# Reading a Binder's Contact Face: Designing Against a DUF952 Protein

The target is a DUF952 domain-containing protein from the fungus Clavulina sp. PMI_390; the sequence shown may be one domain of it. The binder is a small helical protein of 63 residues. Every structure here is a computer model, and every verdict on binding is computed from such models, with nothing tested at the bench.

Target sequence: MATSSESPHALEPTEPPKYLYKLIPSDAAPPDPMPVTLPLSELDAADGFIHVSTANQVPTTARLYFPQETVLYLARIEYPNVRQHVRWEVLGGILCALLYNGPRLGSAEIESVKKLERKGGNGDVEEETWDQVFHKHDGEGWLVW

Starting binder sequence: MKERRLAERAYRVLKRLAKKDKKARAYFKVAQELEAKGDPTDELILFAFHVKRRYRKYFKKLQ

A model of the two together, with the target as the first chain:
């Protein structure tokens, strides 16, 4: 639950991130070309803000929130472009960025998208974890603070 | 310790639902892995809140 009585950036990291990230499940795959506004997820609509992640939170988010998905789209957002709409809060013991951009997420906010695929997901042999998928992308310089 | 009780409850709800629902089964597998790591981590707490929100109607009796 976001607090309404504190400055939105009171808990902003001393070294702010360059990027924030949105994991999007395959049934909501972003169209190409990117529309001005993507549909909100059920959670985003219910909360009235967009759930986004810092780079270090992305693998955990995929593991905890999307364990049944074998395809995810990771949308990258330049933090300075949305900073005025971000509130930093501690939720469940974790420092989270909450994006109150209307809420709106689309072509004005999303800088690029990476499609992520993992094997298995239905219990068959050779099932990959999301952590293994993200490890394959280490060193690419795309999923960064 | 409200967060630990929430985590225990999320586990029980998922265990019950996993018998009939593939998505709940996937979440229950995560719950089992988190419980195996030991007592409460930030990941377990975040996960428990997510489960409560996703399956809120199964948590009504204490809300």
């Amino acid at each position: 639950m976001a607090t309404s009585s504190e400055s939105p950036h009171a808990l902003e990291p001393t070294e702010p991130p360059k990027y924030l990230y949105k994991l999007i499940p395959s049934d909501a795959a972003p169209p190409d070309p990117m529309p001005v506004t993507l549909p909100l997820s059920e959670l985003d609509a219910a909360d009235g803000f967009i759930h986004v992640s810092t780079a270090n939170q992305v693998p955990t988010t995929a593991r905890l929130y999307f364990p049944q998905e074998t395809v995810l789209y990771l949308a990258r957002i330049e933090y300075p472009n949305v900073r005025q709409h971000v509130r930093w809060e501690v939720l469940g013991g974790i420092l989270c960025a909450l994006l109150y951009n209307g809420p709106r997420l689309g072509s004005a906010e999303i800088e690029s998208v990476k499609k992520l695929e993992r094997k298995g997901g239905n219990g068959d042999v050779e099932e990959e974890t999301w952590d293994q998928v993200f490890h394959k992308h280490d060193g690419e310089g795309w999923l960064v603070w | 310790m409200k967060e630990r009780r929430l985590a225990e409850r999320a586990y029980r709800v998922l265990k019950r639902l996993a018998k009939k629902d593939k998505k709940a089964r996937a979440y229950f597998k995560v719950a089992q892995e988190l419980e195996a790591k030991g007592d409460p981590t930030d990941e377990l707490i975040l996960f428990a809140f997510h489960v409560k929100r996703r399956y809120r109607k199964y948590f009504k009796k204490l809300q």

The binder meets the target through its helices 2 and 3. On helix 2, the binder's Lys23 and Ala26 lie against the target's Gln68, and Ala26 also touches Pro67. Tyr27 packs against Tyr65 and Pro67 and hydrogen-bonds to the backbone of Tyr65. Val30 rests on Pro67, Lys29 pairs with the oppositely charged Glu127, and Lys37 sits near Arg63, which is also positive.

On helix 3, the binder's Asp42 and Leu46 touch the target's Ile94, Phe47 meets Leu64, and His50 meets Tyr65. Glu43 contacts Thr60 and forms a salt bridge with Arg63. Arg53 contacts Leu43 and forms another with Asp47.

Each design below changes the parent, meaning the best design so far. Try to answer each question before reading its result.

## 1. Replacements at 22, 29, 42 and 53

Say whether combining lysine 22 to tyrosine, lysine 29 to histidine, aspartate 42 to leucine and arginine 53 to lysine raises predicted binding. In the parent, Lys22 has no steady contact, Lys29 pairs with Glu127, Asp42 touches Ile94, and Arg53 holds Leu43 and Asp47.

Result: It doesn't; predicted binding is lower, and the parent stays. The model settles on no trustworthy placement, so new contacts can't be read. One possible factor is that histidine is less reliably positive than lysine opposite Glu127, but the four changes are not separated.

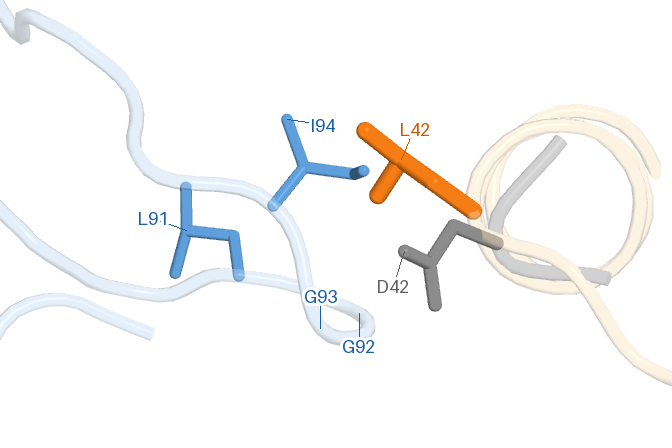
Aspartate 42 to leucine, laid onto the earlier design's pose, with the old side chain gray, the new one orange, and the target's Leu91, Gly92, Gly93 and Ile94 blue. Throughout, dashed lines are the polar contacts of just the one model drawn; only those that persist from model to model count as bonds in the text.

## 2. Replacements at 34 and 46

Explain what leucine 34 to phenylalanine together with leucine 46 to arginine does to the predicted binding of the binder. Leu34 only grazes the target's Leu64, while Leu46 packs against Ile94.

Result: The pair impairs predicted binding, and the parent is kept. Again the binder has no dependable modelled position. Arginine probably suits the spot beside Ile94 poorly, since it brings a charge to a nonpolar neighbour, though the larger ring at 34 could also contribute.

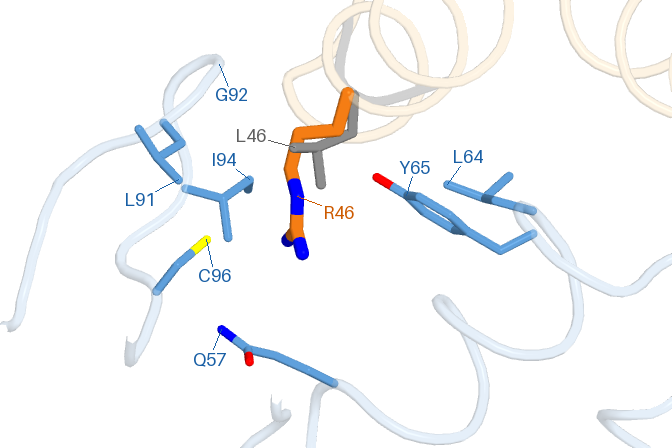
Leucine 46 to arginine, laid onto the earlier design's pose, with the target's Gln57, Leu64, Tyr65, Leu91, Gly92, Ile94 and Cys96.

## 3. Replacements at 27, 46 and 53

Might the variant with tyrosine 27 to lysine, leucine 46 to histidine and arginine 53 to tyrosine be expected to bind the target more poorly? Tyr27 packs on Tyr65 and Pro67 and hydrogen-bonds to the backbone of Tyr65. Leu46 touches Ile94, and Arg53 pairs with Asp47 while touching Leu43.

Result: Yes, poorer binding is expected, and the parent stands. No replacement contact can be trusted in this model. A likely contributor is the loss of charge at 53, because tyrosine cannot form a salt bridge with Asp47.

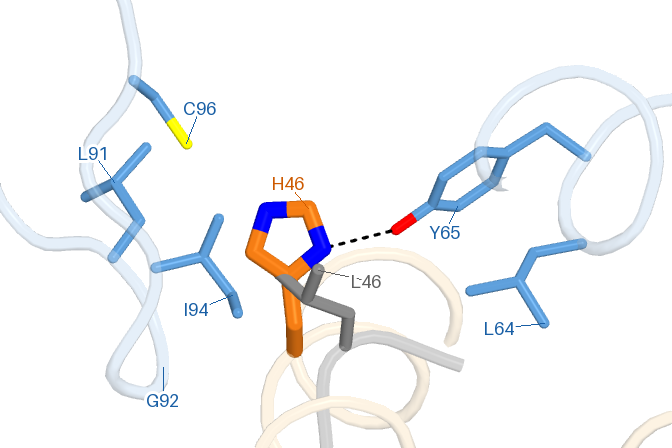
Leucine 46 to histidine beside the target's Leu64, Tyr65, Leu91, Gly92, Ile94 and Cys96.

## 4. Replacements at 24, 27, 42 and 50

Would you be so kind as to tell me whether a binder with alanine 24 to leucine, tyrosine 27 to leucine, aspartate 42 to glutamate and histidine 50 to phenylalanine is predicted to bind more tightly or more loosely than the parent? Ala24 has no steady contact. Tyr27 lies on Tyr65 and Pro67, Asp42 on Ile94, and His50 on Tyr65.

Result: More loosely, unfortunately, by prediction, so the parent remains. The modelled placement is too uncertain to show what the new side chains touch. Leucine at 27 is nonpolar but has no aromatic ring, which may matter beside Tyr65 and Pro67; the other changes could share the blame.

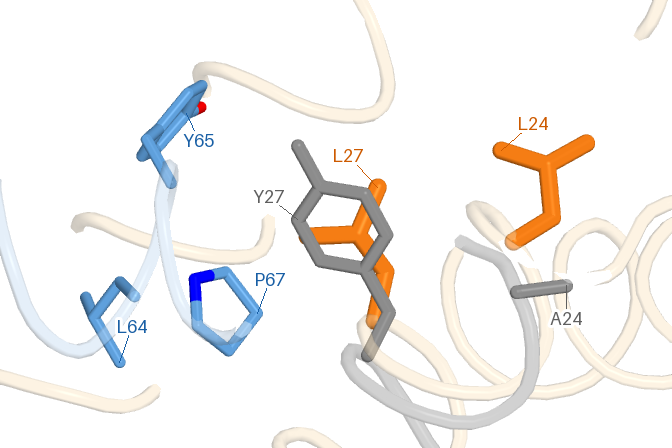
Tyrosine 27 to leucine and alanine 24 to leucine near the target's Leu64, Tyr65 and Pro67.

## 5. Replacements at 29, 30, 42 and 53

State whether lysine 29 to aspartate, valine 30 to glutamate, aspartate 42 to glutamate and arginine 53 to leucine are, taken together, favourable or unfavourable for predicted binding. Lys29 pairs with Glu127, Val30 rests on Pro67, Asp42 touches Ile94, and Arg53 reaches Leu43 and Asp47.

Result: Unfavourable, with a large predicted loss; the parent is unchanged. The model offers no reliable pose. Charge is the plainest suspect: aspartate at 29 would face Glu127 with a like charge, where lysine offered an opposite one.

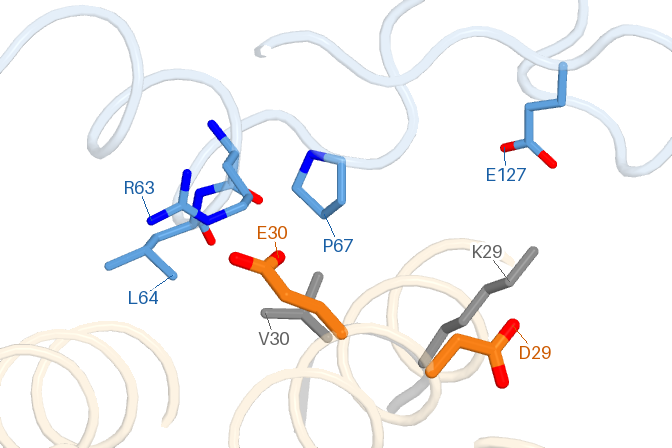
Valine 30 to glutamate and lysine 29 to aspartate, laid onto the earlier design's pose, with the target's Arg63, Leu64, Pro67 and Glu127.

## 6. Replacements at 26, 43, 47 and 50

Does the set of alanine 26 to glutamine, glutamate 43 to arginine, phenylalanine 47 to alanine and histidine 50 to glutamine do anything to predicted binding at all? Ala26 touches Pro67 and Gln68. Glu43 contacts Thr60 and pairs with Arg63, Phe47 packs on Leu64, and His50 on Tyr65.

Result: Yes, it weakens it greatly in the prediction, and the parent holds its place. The new contacts cannot be made out with any certainty. Arginine at 43 probably hurts by setting positive charge against Arg63, although smaller or more polar side chains arrive elsewhere at the same time.

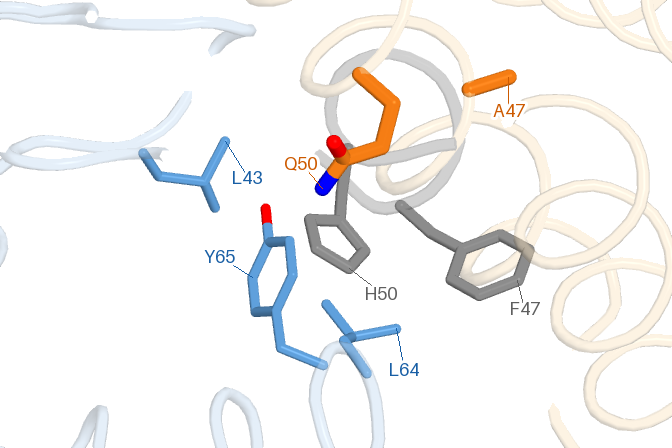
Histidine 50 to glutamine and phenylalanine 47 to alanine near the target's Leu43, Leu64 and Tyr65.

## 7. Replacements at 42 and 54

Say whether aspartate 42 to histidine with arginine 54 to leucine raises predicted binding. Asp42 touches the target's Ile94; Arg54, also on helix 3, has no steady contact.

Result: It does, by a wide predicted margin, and this design becomes the parent. His42 still packs against Ile94, and Leu54 still touches nothing steadily. Histidine may be the easier neighbour for nonpolar Ile94 because it lacks aspartate's negative charge, but the change at 54 is not separated from it.

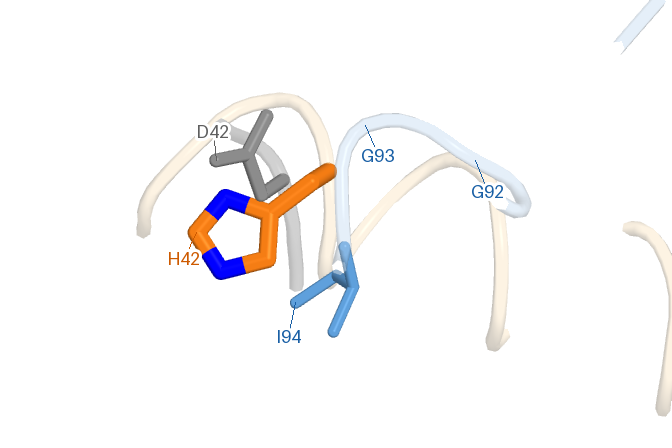
Aspartate 42 to histidine beside the target's Gly92, Gly93 and Ile94.

## 8. Replacements at 3, 39, 49 and 58

Explain what glutamate 3 to tyrosine, aspartate 39 to glutamate, phenylalanine 49 to isoleucine and tyrosine 58 to glutamate do together to the predicted binding of the binder. They lie on helix 1, in the loop before helix 3, on helix 3 and on helix 4. None of the old residues has a steady target contact.

Result: They enhance predicted binding, and all four are carried forward. The new residues don't touch the target steadily either, so the contacts leave the gain unexplained. An indirect effect through the binder's own fold is possible, but nothing here shows which change matters.

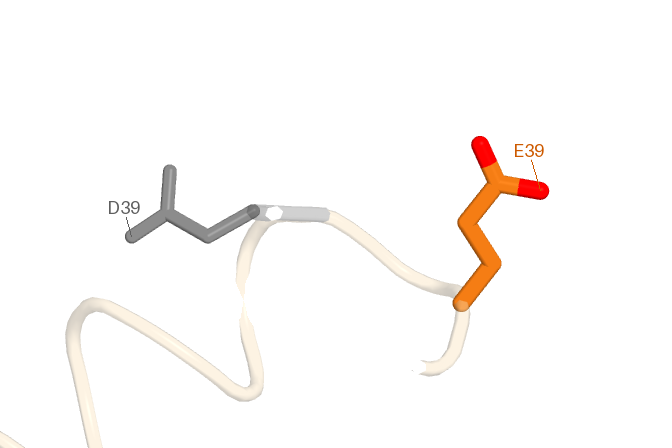
Aspartate 39 to glutamate, with the old binder laid onto the new pose and no target residue close enough to be drawn.

## 9. Replacements at 29, 34, 43 and 47

Might the variant with lysine 29 to tyrosine, leucine 34 to phenylalanine, glutamate 43 to isoleucine and phenylalanine 47 to valine be expected to bind the target more poorly? In the current parent, Lys29 only brushes Glu127, and Leu34 packs on Leu64. Glu43 contacts Thr60 and Leu64 and pairs with Arg63, while Phe47 packs on Leu64.

Result: Yes, much poorer binding is expected, and the parent is retained. The predicted placement is unreliable, leaving no new contacts to interpret. Isoleucine at 43 has no charge to offer Arg63, which is one plausible cause among several.

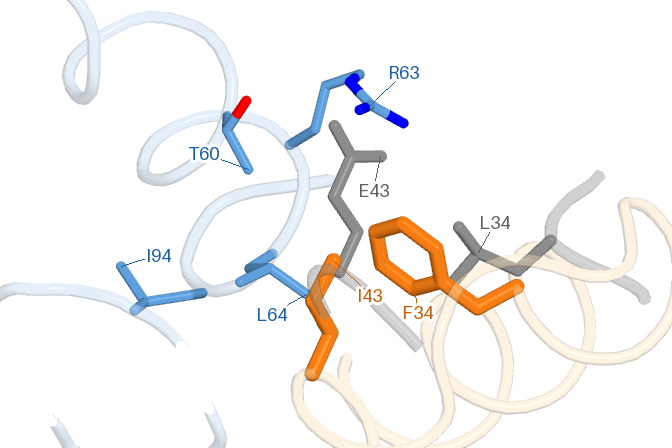
Glutamate 43 to isoleucine and leucine 34 to phenylalanine near the target's Thr60, Arg63, Leu64 and Ile94.

## 10. Replacements at 23, 42, 43 and 46

Would you be so kind as to tell me whether lysine 23 to asparagine, histidine 42 to threonine, glutamate 43 to arginine and leucine 46 to tyrosine should together make the binder hold the target more tightly or more loosely than the parent does? Lys23 touches Gln68, His42 touches Gly93 and Ile94, and Leu46 touches Ile94. Glu43 contacts Thr60 and Leu64 and pairs with Arg63.

Result: Much more loosely, by prediction; the parent stays. Asn23 keeps Gln68. Thr42 packs on Gly92 and hydrogen-bonds to its backbone, but no longer touches Ile94, and Tyr46 shifts to Leu91. Val30 gains Leu64 as Phe47 loses it. Arg43 now sits near Arg63, so repulsion between like charges is a reasonable inference for part of the loss.

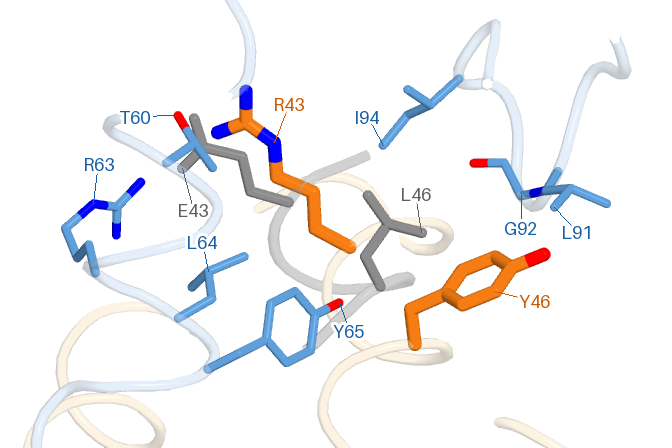
Glutamate 43 to arginine and leucine 46 to tyrosine near the target's Thr60, Arg63, Leu64, Tyr65, Leu91, Gly92 and Ile94.

## 11. Replacements at 27, 38 and 40

State whether tyrosine 27 to phenylalanine, glycine 38 to aspartate and proline 40 to isoleucine are favourable or unfavourable for predicted binding as a set. Tyr27 packs on Tyr65, Pro67 and Gln68, with hydrogen bonds to Gln68 and to the backbone of Tyr65. Gly38 and Pro40, in the loop between helices 2 and 3, have no steady contact.

Result: Favourable, a plain predicted gain, and the design becomes the parent. Phe27 keeps the packing on all three residues and gives up the hydrogen bonds; the loop residues still touch nothing steadily. The aromatic ring may therefore count for more than the hydroxyl, though the loop changes could equally supply the gain.

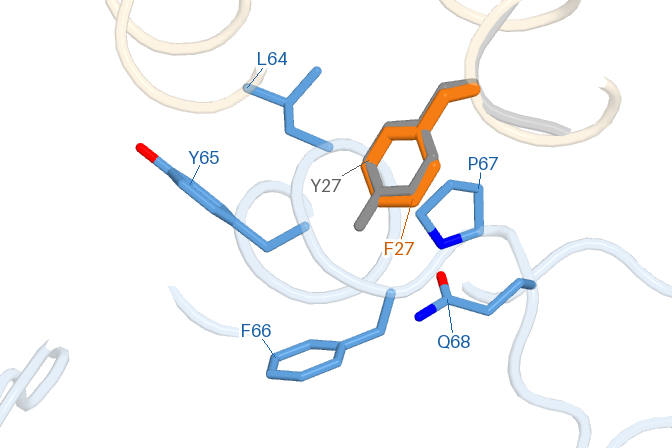
Tyrosine 27 to phenylalanine beside the target's Leu64, Tyr65, Phe66, Pro67 and Gln68.

## 12. Replacements at 27, 50 and 55

Does combining phenylalanine 27 to leucine, histidine 50 to tyrosine and tyrosine 55 to histidine do anything to predicted binding at all? Phe27 packs on Tyr65, Pro67 and Gln68, and His50 on Tyr65. Tyr55, in the loop after helix 3, has no steady contact.

Result: Yes, it weakens it severely in the prediction, and the parent is kept. Leu27 holds Tyr65 and Pro67 but loses Gln68. Tyr50 keeps Tyr65 and adds Leu43, while Val30, Ile45 and Leu46 gain Leu64, Gly92 and Leu91. Those additions evidently don't compensate; the missing ring at 27 may be part of the reason.

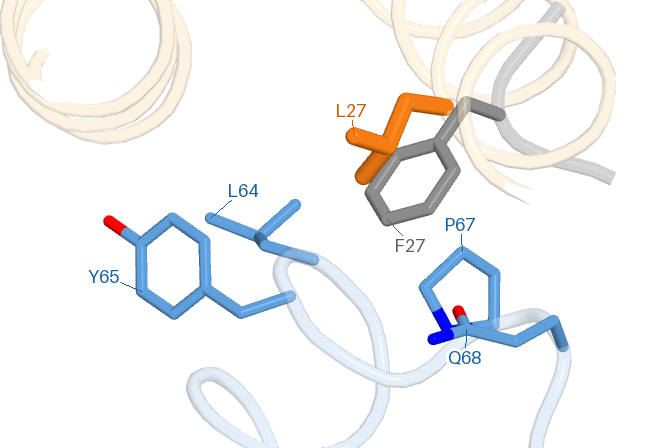
Phenylalanine 27 to leucine, in the design that also changes 50 and 55, near the target's Leu64, Tyr65, Pro67 and Gln68.

## 13. Replacements at 27 and 55

Say whether phenylalanine 27 to leucine and tyrosine 55 to histidine, now with His50 left alone, raise predicted binding. Phe27 touches Tyr65, Pro67 and Gln68; Tyr55 has no steady contact.

Result: They don't; predicted binding again falls far, and the parent remains. Leu27 loses Gln68 as before, and the same gains appear at Val30, Ile45 and Leu46. Arg53 also lets go of Leu43 and Asp47. The change at 50 is thus not needed for a large loss. Leucine's lack of an aromatic ring is a fair suspect, but histidine 55 is not ruled out.

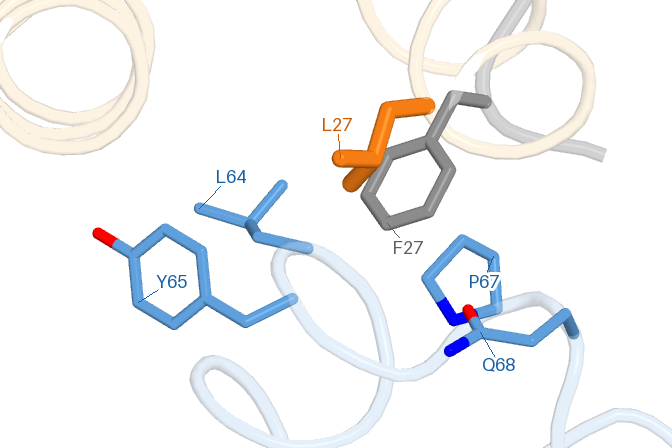
Phenylalanine 27 to leucine, in the design that leaves 50 unchanged, near the target's Leu64, Tyr65, Pro67 and Gln68.

## 14. Replacements at 27 and 53

Explain what phenylalanine 27 to glutamine with arginine 53 to alanine does to the predicted binding of the binder. Phe27 packs on Tyr65, Pro67 and Gln68. Arg53 touches Leu43 and pairs with Asp47.

Result: It impairs predicted binding badly, and the parent stands. Gln27 merely grazes Pro67 and Gln68, and Ala53 has only a weak touch on Leu43. Val30 and Ile45 gain Leu64 and Gly92. The likely cause is a shared loss: no ring at 27 and no charge at 53.

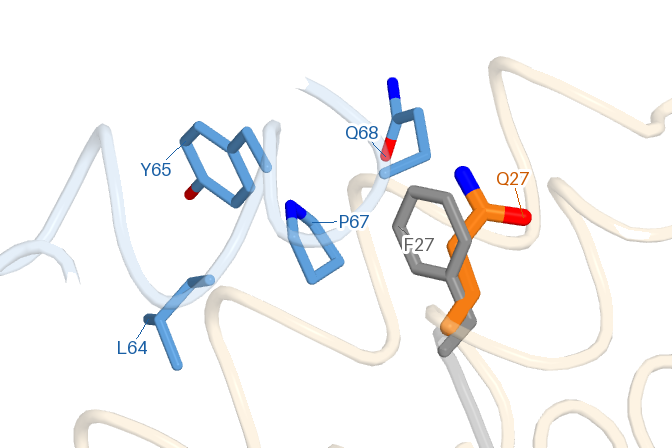
Phenylalanine 27 to glutamine near the target's Leu64, Tyr65, Pro67 and Gln68.

## 15. Replacements at 29 and 43

Might the variant with lysine 29 to threonine and glutamate 43 to proline be expected to bind the target more poorly? Lys29 pairs with Glu127. Glu43 contacts Thr60 and Leu64 and pairs with Arg63.

Result: Yes, far poorer binding is expected, and the parent is unchanged. The model finds no credible placement. Both replacements are uncharged, so neither salt bridge can form, which probably contributes.

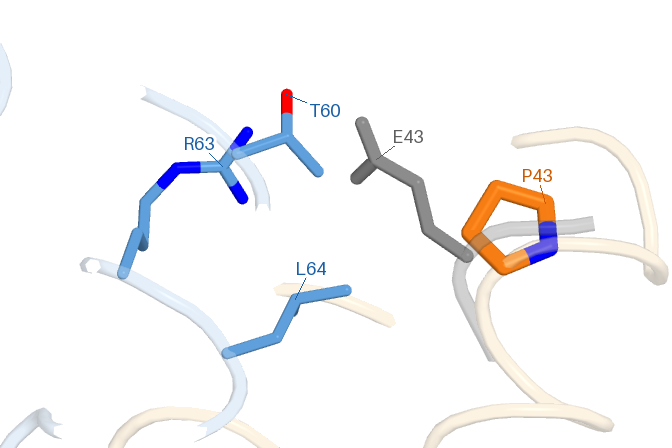
Glutamate 43 to proline near the target's Thr60, Arg63 and Leu64.

## 16. Replacements at 26, 30, 36 and 54

Would you be so kind as to tell me whether alanine 26 to phenylalanine, valine 30 to isoleucine, alanine 36 to serine and leucine 54 to tyrosine are together predicted to tighten or loosen the parent's hold? Ala26 touches Pro67 and Gln68, and Val30 touches Pro67. Ala36 and Leu54 have no steady contact.

Result: They loosen it greatly, by prediction, so the parent is kept. No contact in the new model is dependable. Phenylalanine is much bulkier than alanine and may crowd the surface at Pro67 and Gln68, though the other changes are not excluded.

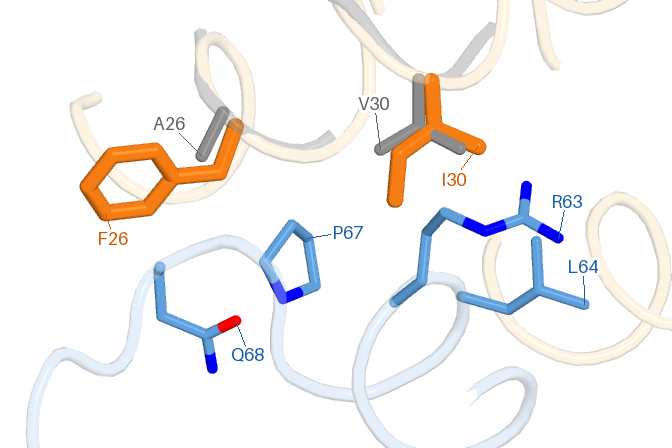
Valine 30 to isoleucine and alanine 26 to phenylalanine, laid onto the earlier design's pose, with the target's Arg63, Leu64, Pro67 and Gln68.

## The design that remains

The overall best is the parent set by the replacements at 27, 38 and 40, built on the two earlier gains. It is predicted to bind far better than the starting design, with a confidently modelled interface.

Final binder sequence: MKYRRLAERAYRVLKRLAKKDKKARAFFKVAQELEAKDEITHELILFAIHVKRLYRKEFKKLQ

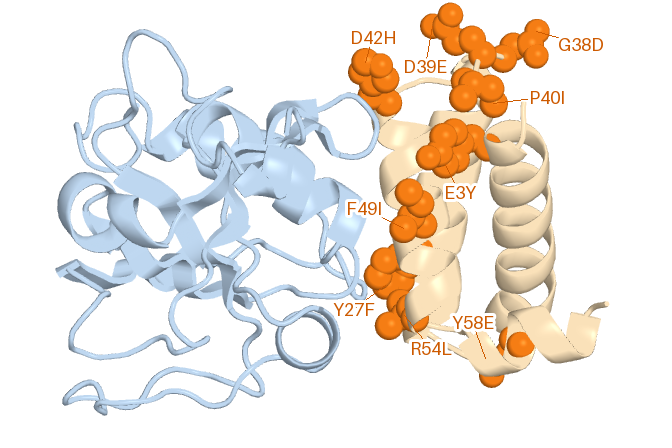
The whole final complex, with the target pale blue, the binder pale orange, and the side chains that differ from the start shown as orange spheres.

## What this target wants from a binder

The predictions favor an aromatic side chain at binder position 27, over the target's Tyr65, Pro67 and Gln68. Tyrosine and phenylalanine both appear in successful parents, while every design with lysine, leucine or glutamine there does worse. Nearby, they favor small alanine at 26 and modest, nonpolar valine at 30, though the alternatives were tried only in company.

On helix 3, glutamate at 43 suits Arg63: arginine, isoleucine and proline all appear in designs with large predicted losses. Arginine at 53 suits Asp47 and Leu43, and even lysine appears only in a weaker design. Leucine at 46, phenylalanine at 47 and histidine at 50 serve Ile94, Leu64 and Tyr65, and no replacement tried at any of them belongs to a better design. Histidine at 42 looks promising beside Gly93 and Ile94, but its gain came with leucine 54.

Lysine at 29 offers the right charge for Glu127, though that contact weakens in one successful parent. The things to avoid are like charges facing Arg63 or Glu127, charge beside Ile94, and bulk at 26. Finally, residues away from the interface deserve attention too: one predicted gain came entirely from positions that do not touch the target, for reasons the contacts do not reveal.